A nanobody against a DUF4325 domain-containing protein

The target was a DUF4325 domain-containing protein, or possibly one domain of it: MQDLKIKEIVGDKCTGYNEGKRLFTILDSFLSKGISANVDMDGVVFASSSFFNAAFGELVLKYDIPFLRERLKFDKLSNKDKFLLSKSISLAKKVKEESTSDFSKATPASI

The starting binder was a nanobody (VHH) of 114 residues: DVQLQESGGGLVQAGGSLRLSCAASGSVDSLIAMGWWRQAPGKEREFVARIARGGSTKLADSVKGRFTISIDSAENTLALQMNRLKPEDTAVYYCFALTDGRYWGQGTQVTVSS

This is the structural model for those sequences.
Amino acid sequence: MQDLKIKEIVGDKCTGYNEGKRLFTILDSFLSKGISANVDMDGVVFASSSFFNAAFGELVLKYDIPFLRERLKFDKLSNKDKFLLSKSISLAKKVKEESTSDFSKATPASI
Amino acid sequence: DVQLQESGGGLVQAGGSLRLSCAASGSVDSLIAMGWWRQAPGKEREFVARIARGGSTKLADSVKGRFTISIDSAENTLALQMNRLKPEDTAVYYCFALTDGRYWGQGTQVTVSS
């Protein structure tokens, strides 16, 4: 289990894509080897939807959800951080599920 | 808000090629992925291809080896290169973007004649 202090990696403000991509790269390096990680947000005073999307939304597109649930832990997230993280995961999960060739789930044409 | 504008559709003979483009504008800072879905007359909308902002791709099995999805980060433009087109590929092709929500373009018609 690798303990990742986000403030030490990207700073106290996780403002956008570049900070999220930096974290994604580190997480991907561990997860690709089956190594678990703990994401510790202690001391982070701001984190954007762009940060969570880049770091975690893209992980959902790359890895199986059960694999991520087993190996990716979170600590010291504010309520706002939990909301943005949950939204990023939910949106990416929905797209991932809709990218399958499962015709039994198809719906009639609509906008 | 994200605005998507597709282009590049048209009429082509079987075996031919087309290149679709989709220009994204507006609030794209939180972009996770872009992609293409299609809908043939009387059929349900189906997935074609997606590309994550980080570059990983997914294609539907029916188009693997024939279609290639790419993104031009300099112009925020998604492209779909469609080779060896078949009549079964005839559909309206919709550009899709995933950001803080899900956004769709108006669609562009692709018609493949036998």

Residues are numbered sequentially along each chain, not by an antibody scheme. All structures and effects of sequence changes described here were computed, and none was measured.

The site was largely helical, with an adjoining loop. In the starting model, the binder's CDR1 met target Ser50, Asn53, Gly57 and Leu61, while CDR2 reached target Tyr17, Glu58, Leu61 and Ser99. CDR3 lay along target Lys87, Leu91, Lys94 and Val95 and formed a salt bridge with Glu98. The binder's framework residues Trp37 and Phe47 rested against the target loop at Glu98 and Ser99. Each mutant was made from, and compared with, the best design so far.

1. When L98S was introduced, the predicted verdict for binding was severe impairment. The binder's Leu98, in CDR3, had rested on target Leu91 and Val95, whereas the serine mutant could not be placed reliably on the target. Serine is small and polar, so it probably made a poor cover for this hydrophobic patch. The starting design remained the best.

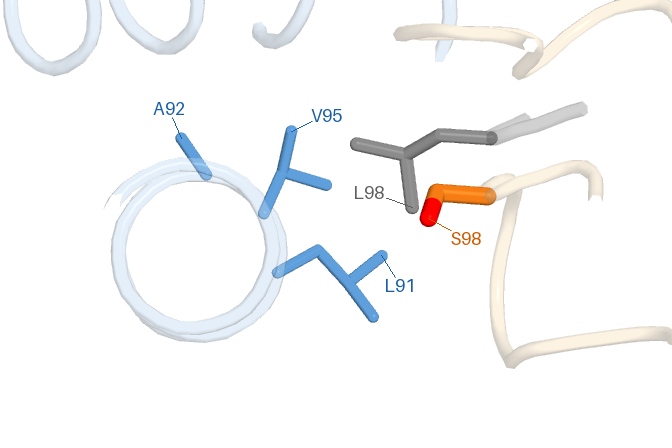
The L98S swap beside target Leu91, Ala92 and Val95, with the old side chain gray, the new one orange and the target's residues blue. Throughout, dashed lines are the polar contacts of just the one model drawn; only those that persist from model to model count as bonds in the text.

2. Predicted binding after R53G was weaker. The binder's Arg53, in CDR2, had lain against target Tyr17, but glycine only grazed Tyr17, Lys21 and Glu58. Arginine's flat, positively charged end suits an aromatic ring, and losing that pairing plausibly explained the decline. Arginine was kept.

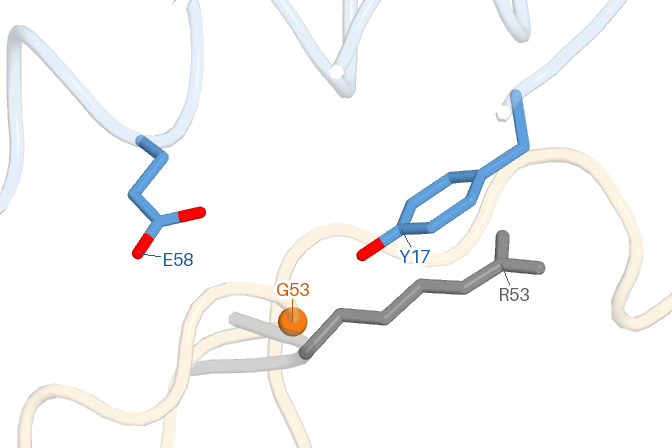
The R53G swap with target Tyr17 and Glu58.

3. The R53L swap lowered predicted affinity sharply. Where the binder's arginine had met target Tyr17, leucine gave no trustworthy arrangement of the complex. It fared worse than having no side chain at all, which suggested that hydrophobic bulk could not replace arginine's reach and polar tip. The swap was dropped.

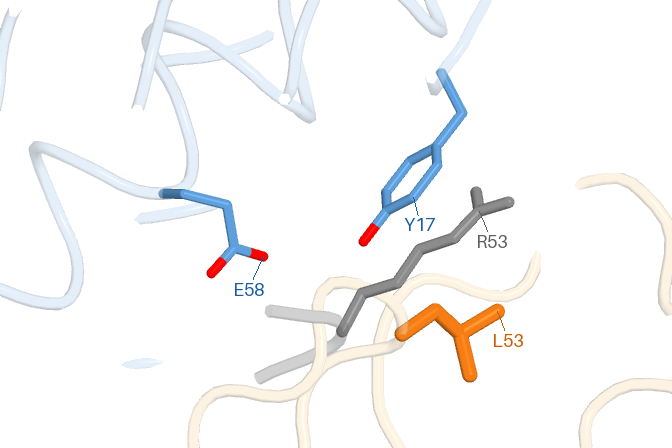
The R53L swap with target Tyr17 and Glu58.

4. Engineered into the best design so far, D29G greatly loosened modelled binding. The binder's Asp29, in CDR1, had hydrogen-bonded to target Ser50 through both backbone and side chain. With glycine, the binder's placement became uncertain. The swap removed a carboxylate and added loop flexibility, and either might have mattered. Aspartate stayed.

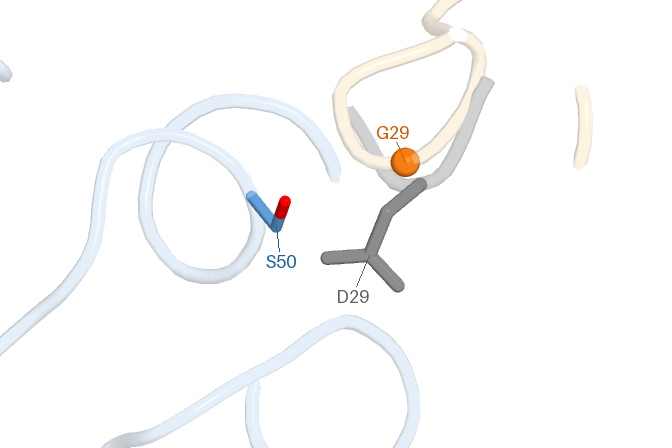
The D29G swap with target Ser50.

5. Set against the best design so far, the S56D mutant was predicted to bind tighter. The binder's Ser56, in CDR2, had no consistent partner, whereas aspartate lay against target Lys62. Opposite charges offered a likely explanation, although the model showed simple contact rather than a salt bridge. Elsewhere, binder Ser30 stopped resting on target Ser50. S56D was carried forward.

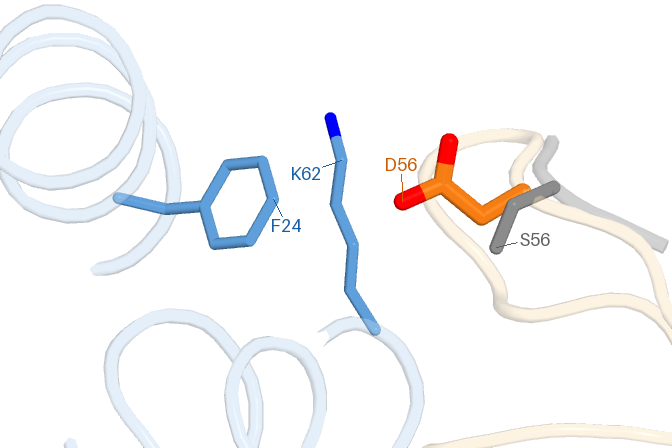
The S56D swap with target Phe24 and Lys62.

6. The complex bearing D29N was computed to be much looser than that of the best design so far. The binder's Asp29 now held target Ser50 only through a backbone hydrogen bond, yet the asparagine mutant had no dependable docking position. Asparagine has nearly the same shape as aspartate but no charge. Together with the glycine result, this pointed to a role for the carboxylate that the backbone contact did not explain. Aspartate stayed again.

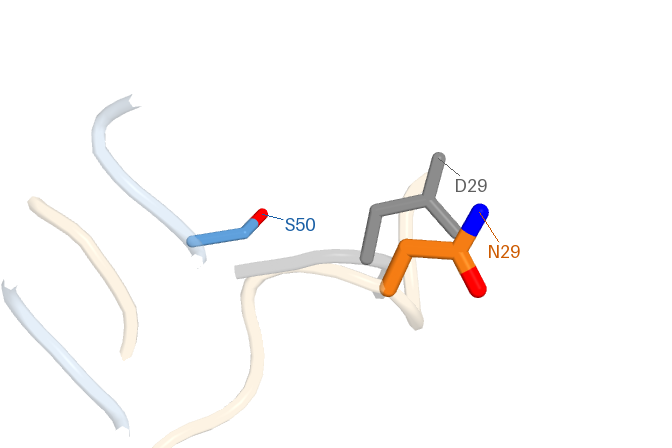
The D29N swap with target Ser50, the mutant laid onto the earlier design's pose.

7. With I32L, the predicted verdict was improvement. In the best design so far, the binder's Ile32, in CDR1, rested only on target Asn53. Leucine kept that contact and extended to target Gly57, Glu58, Leu61 and Ala92, while binder Thr99 gained a backbone hydrogen bond to target Asn53. Leucine branches one carbon farther from the backbone than isoleucine, which apparently let the same volume settle better against the helices. The new best design carried S56D/I32L.

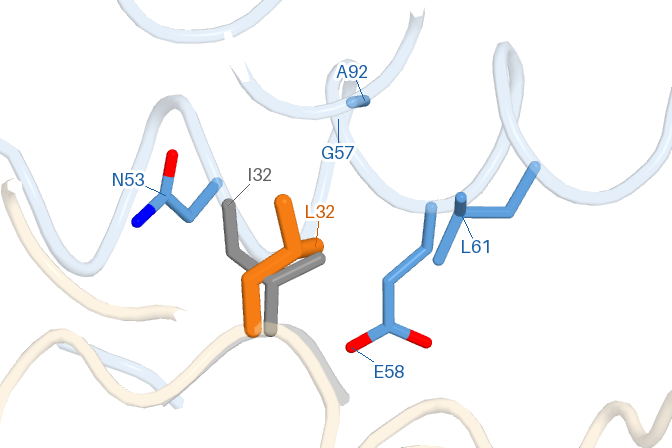
The I32L swap with target Asn53, Gly57, Glu58, Leu61 and Ala92.

8. Modelled binding after L98V was stronger. Valine in the binder's CDR3 covered target Leu91 and Val95, just as leucine had, but the pose shifted. Binder Arg45 now met target Phe103, binder Phe47 met target Glu98, and binder Arg102 met target Lys94, while binder Phe96 left target Val95. Unlike serine, valine preserved the hydrophobic cover, and its shorter reach may have allowed a better overall seating. The best design so far became S56D/I32L/L98V.

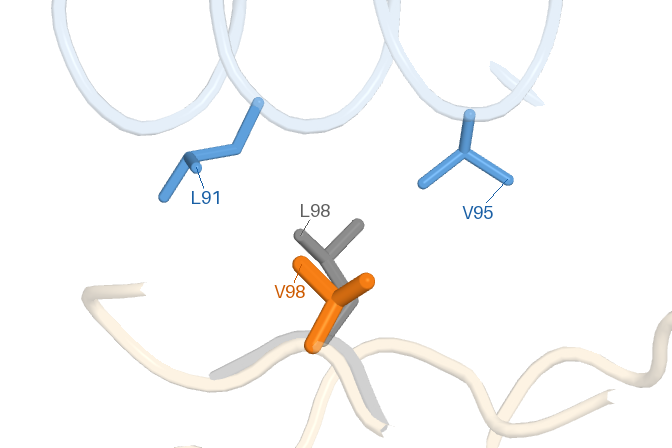
The L98V swap with target Leu91 and Val95, the old binder laid onto the new pose.

9. The L32I swap, which restored the original CDR1 residue, lowered predicted affinity steeply. Isoleucine touched target Asn53 and Leu91 but gave up leucine's contacts with Gly57, Glu58, Leu61 and Ala92. Binder Ala52, Asp56 and Thr99 also lost their respective partners, target Glu58, Lys62 and Asn53. A new backbone hydrogen bond between binder Trp104 and target Ala109 did not compensate. Shape again seemed decisive at this position, and leucine was retained.

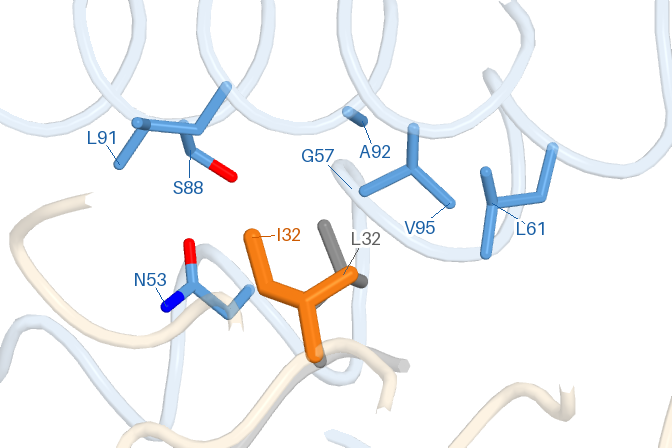
The L32I swap with target Asn53, Gly57, Leu61, Leu91 and Ala92.

10. Placed in the best design so far, R53M was predicted to loosen binding greatly. The binder's arginine contact with target Tyr17 gave way to backbone hydrogen bonds with Tyr17 and Glu58. Binder Ala52 and Asp56 lost target Glu58 and Lys62, while binder Val2, Gln3 and Leu4 picked up contacts at target Ala109 and Ser110. Methionine is long and flexible, so length alone seemed insufficient without arginine's charged end. The swap was not kept.

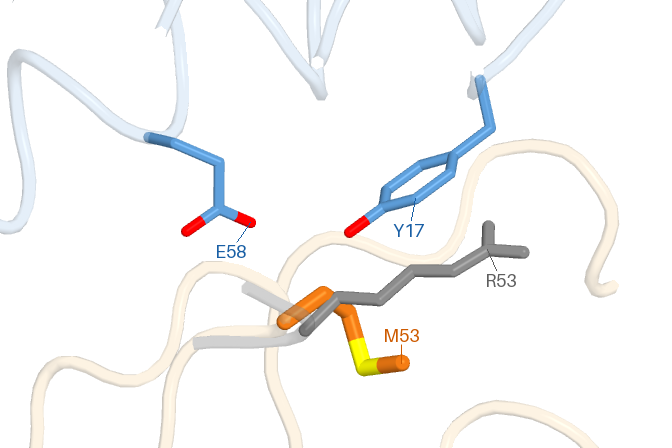
The R53M swap with target Tyr17 and Glu58.

11. Compared with the best design so far, the G54P mutant was expected to bind far more weakly. The binder's Gly54, in CDR2, had made a backbone hydrogen bond to target Glu58, but proline made no lasting contact. The pose moved, and binder Ala33 and Arg53 met target Val95 and Glu58, respectively. Meanwhile, binder Leu32 and Ala52 left target Glu58, and binder Asp29 lost its bond to target Ser50. Proline lacks a backbone NH and restricts loop shape, both plausible liabilities here. Glycine stayed.

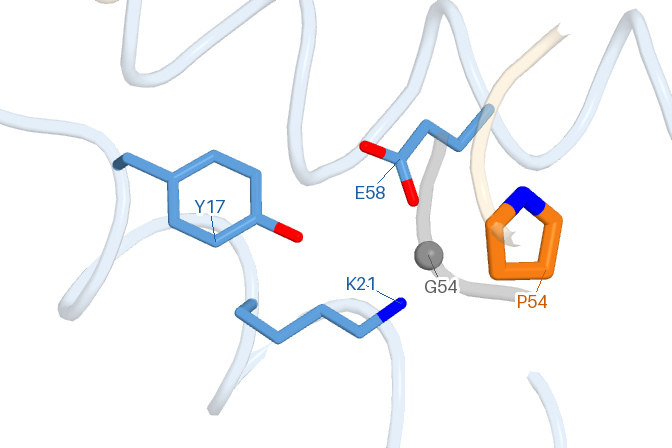
The G54P swap with target Tyr17, Lys21 and Glu58.

12. The complex bearing D29E was predicted to be about as tight as that of the best design so far. Glutamate preserved the binder's backbone hydrogen bond to target Ser50, although binder Phe47 lost contact with target Glu98. Since the longer acid was tolerated while glycine and asparagine were not, negative charge appeared to matter more than exact length. With no clear gain, aspartate was kept.

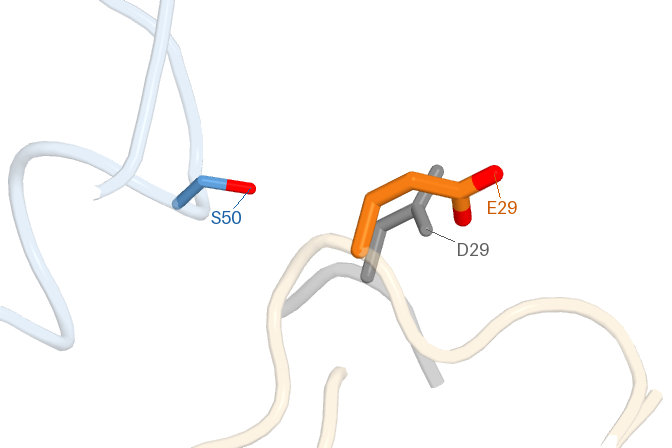
The D29E swap with target Ser50.

13. When R53I was introduced, the computed verdict was heavy impairment. Isoleucine only brushed target Tyr17 and Glu58, where the binder's arginine had rested on Tyr17. As with methionine, binder Ala52 and Asp56 lost target Glu58 and Lys62. This suggested that arginine helped hold the neighboring stretch of CDR2 in place, a job the hydrophobic replacements could not do. Arginine remained.

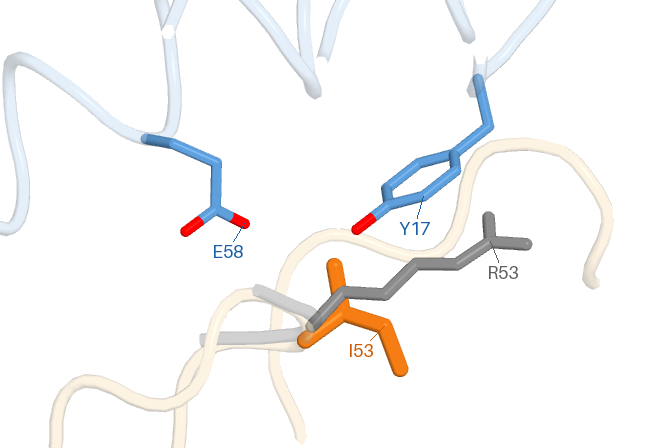
The R53I swap with target Tyr17 and Glu58.

14. Predicted binding after G54K was weaker. The binder's new lysine lay against target Phe24 and Glu58, but glycine's backbone hydrogen bond to Glu58 disappeared, as did the contacts of binder Ala52 with target Glu58 and binder Asp56 with target Lys62. Lysine beside glutamate might look attractive, yet both this result and the proline result suggested that the loop needed glycine's small size or backbone freedom. The swap was dropped.

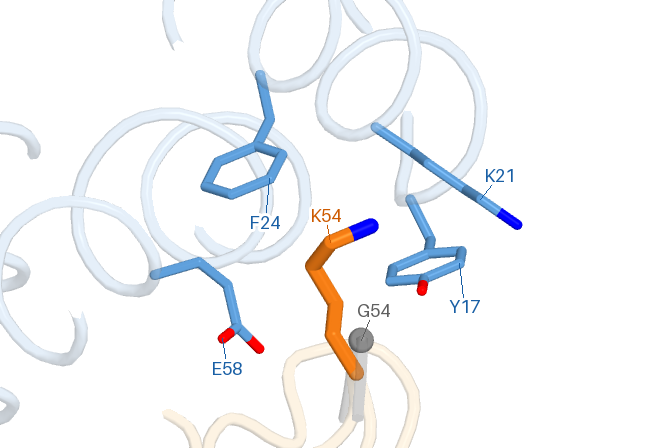
The G54K swap with target Tyr17, Lys21, Phe24 and Glu58.

15. The D100S swap left predicted affinity about unchanged. The binder's Asp100, in CDR3, had made a backbone hydrogen bond to target Lys87. Serine only skimmed target Lys87 and Leu91, and the pose shifted. Neither that bond nor the negative charge therefore seemed essential, in contrast to the acid at binder position 29. The best design so far kept its aspartate.

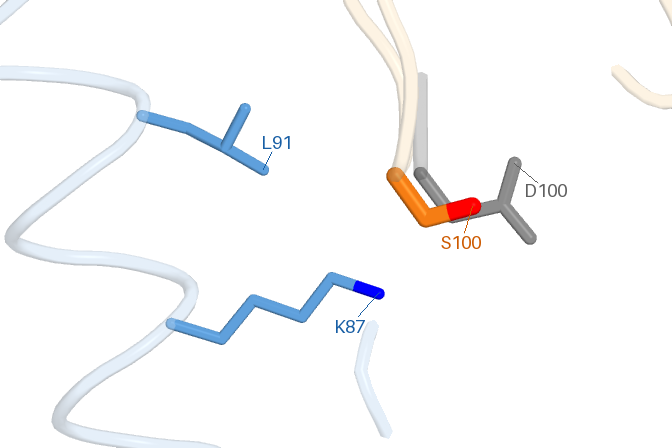
The D100S swap with target Lys87 and Leu91, the old binder laid onto the new pose.

16. Built into the best design so far, S30W greatly loosened modelled binding. The binder's Ser30, in CDR1, had nestled against target Ser49 and Ser50, with backbone hydrogen bonds to Ser50 and Asn53. Tryptophan kept the Ser49 contact and the Asn53 bond but lost Ser50. The pose shifted, separating binder Arg45 from target Phe103 and breaking the bond from binder Thr99 to target Asn53. The large ring was probably too bulky for this close, polar approach, and serine stayed.

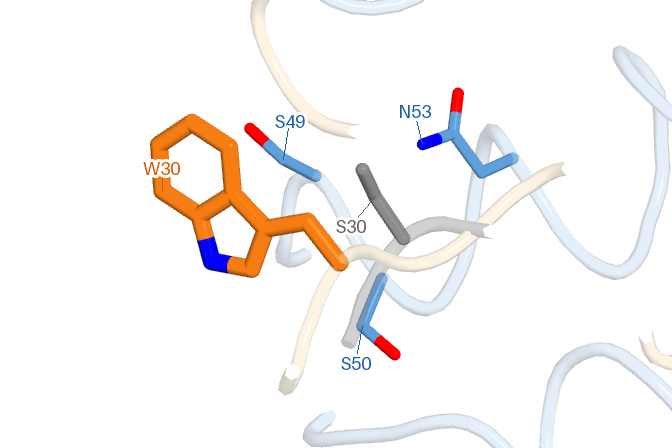
The S30W swap with target Ser49, Ser50 and Asn53.

The best design overall carried S56D/I32L/L98V. It was predicted to bind far better than the starting nanobody, and its interface was modelled with confidence.

Its sequence was: DVQLQESGGGLVQAGGSLRLSCAASGSVDSLLAMGWWRQAPGKEREFVARIARGGDTKLADSVKGRFTISIDSAENTLALQMNRLKPEDTAVYYCFAVTDGRYWGQGTQVTVSS

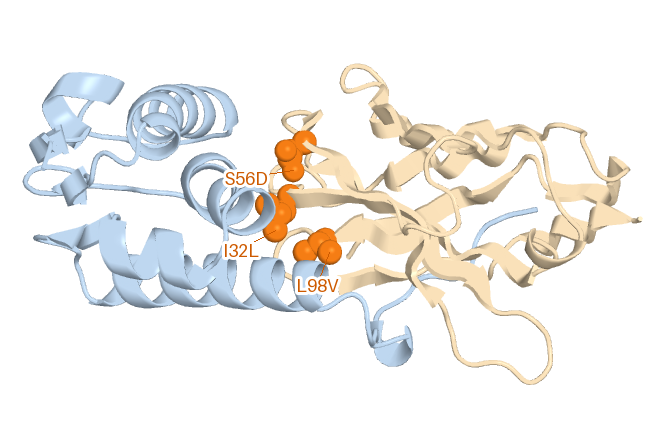
The whole final complex, with the target pale blue, the binder pale orange and the side chains that differ from the start as orange spheres.

For this target, the predictions favored well-fitted hydrophobic side chains at binder positions 32 and 98. Leucine at 32 suited the surface formed by target Asn53, Gly57, Glu58, Leu61 and Ala92, and valine at 98 suited target Leu91 and Val95. Around these, they favored an acid at binder position 29 near target Ser50, a small serine at 30, arginine at 53 against target Tyr17, glycine at 54 beside target Glu58, and aspartate at 56 next to target Lys62. Binder position 100 tolerated serine. The final model also paired binder Arg50 with target Glu98 in a salt bridge and set binder Arg45 and Trp104 against target Phe103, though no swap tested those positions. In the binder, the predictions argued against a neutral residue at 29, a bulky ring at 30, isoleucine at 32, glycine or aliphatic side chains at 53, proline or lysine at 54, and a small polar side chain at 98.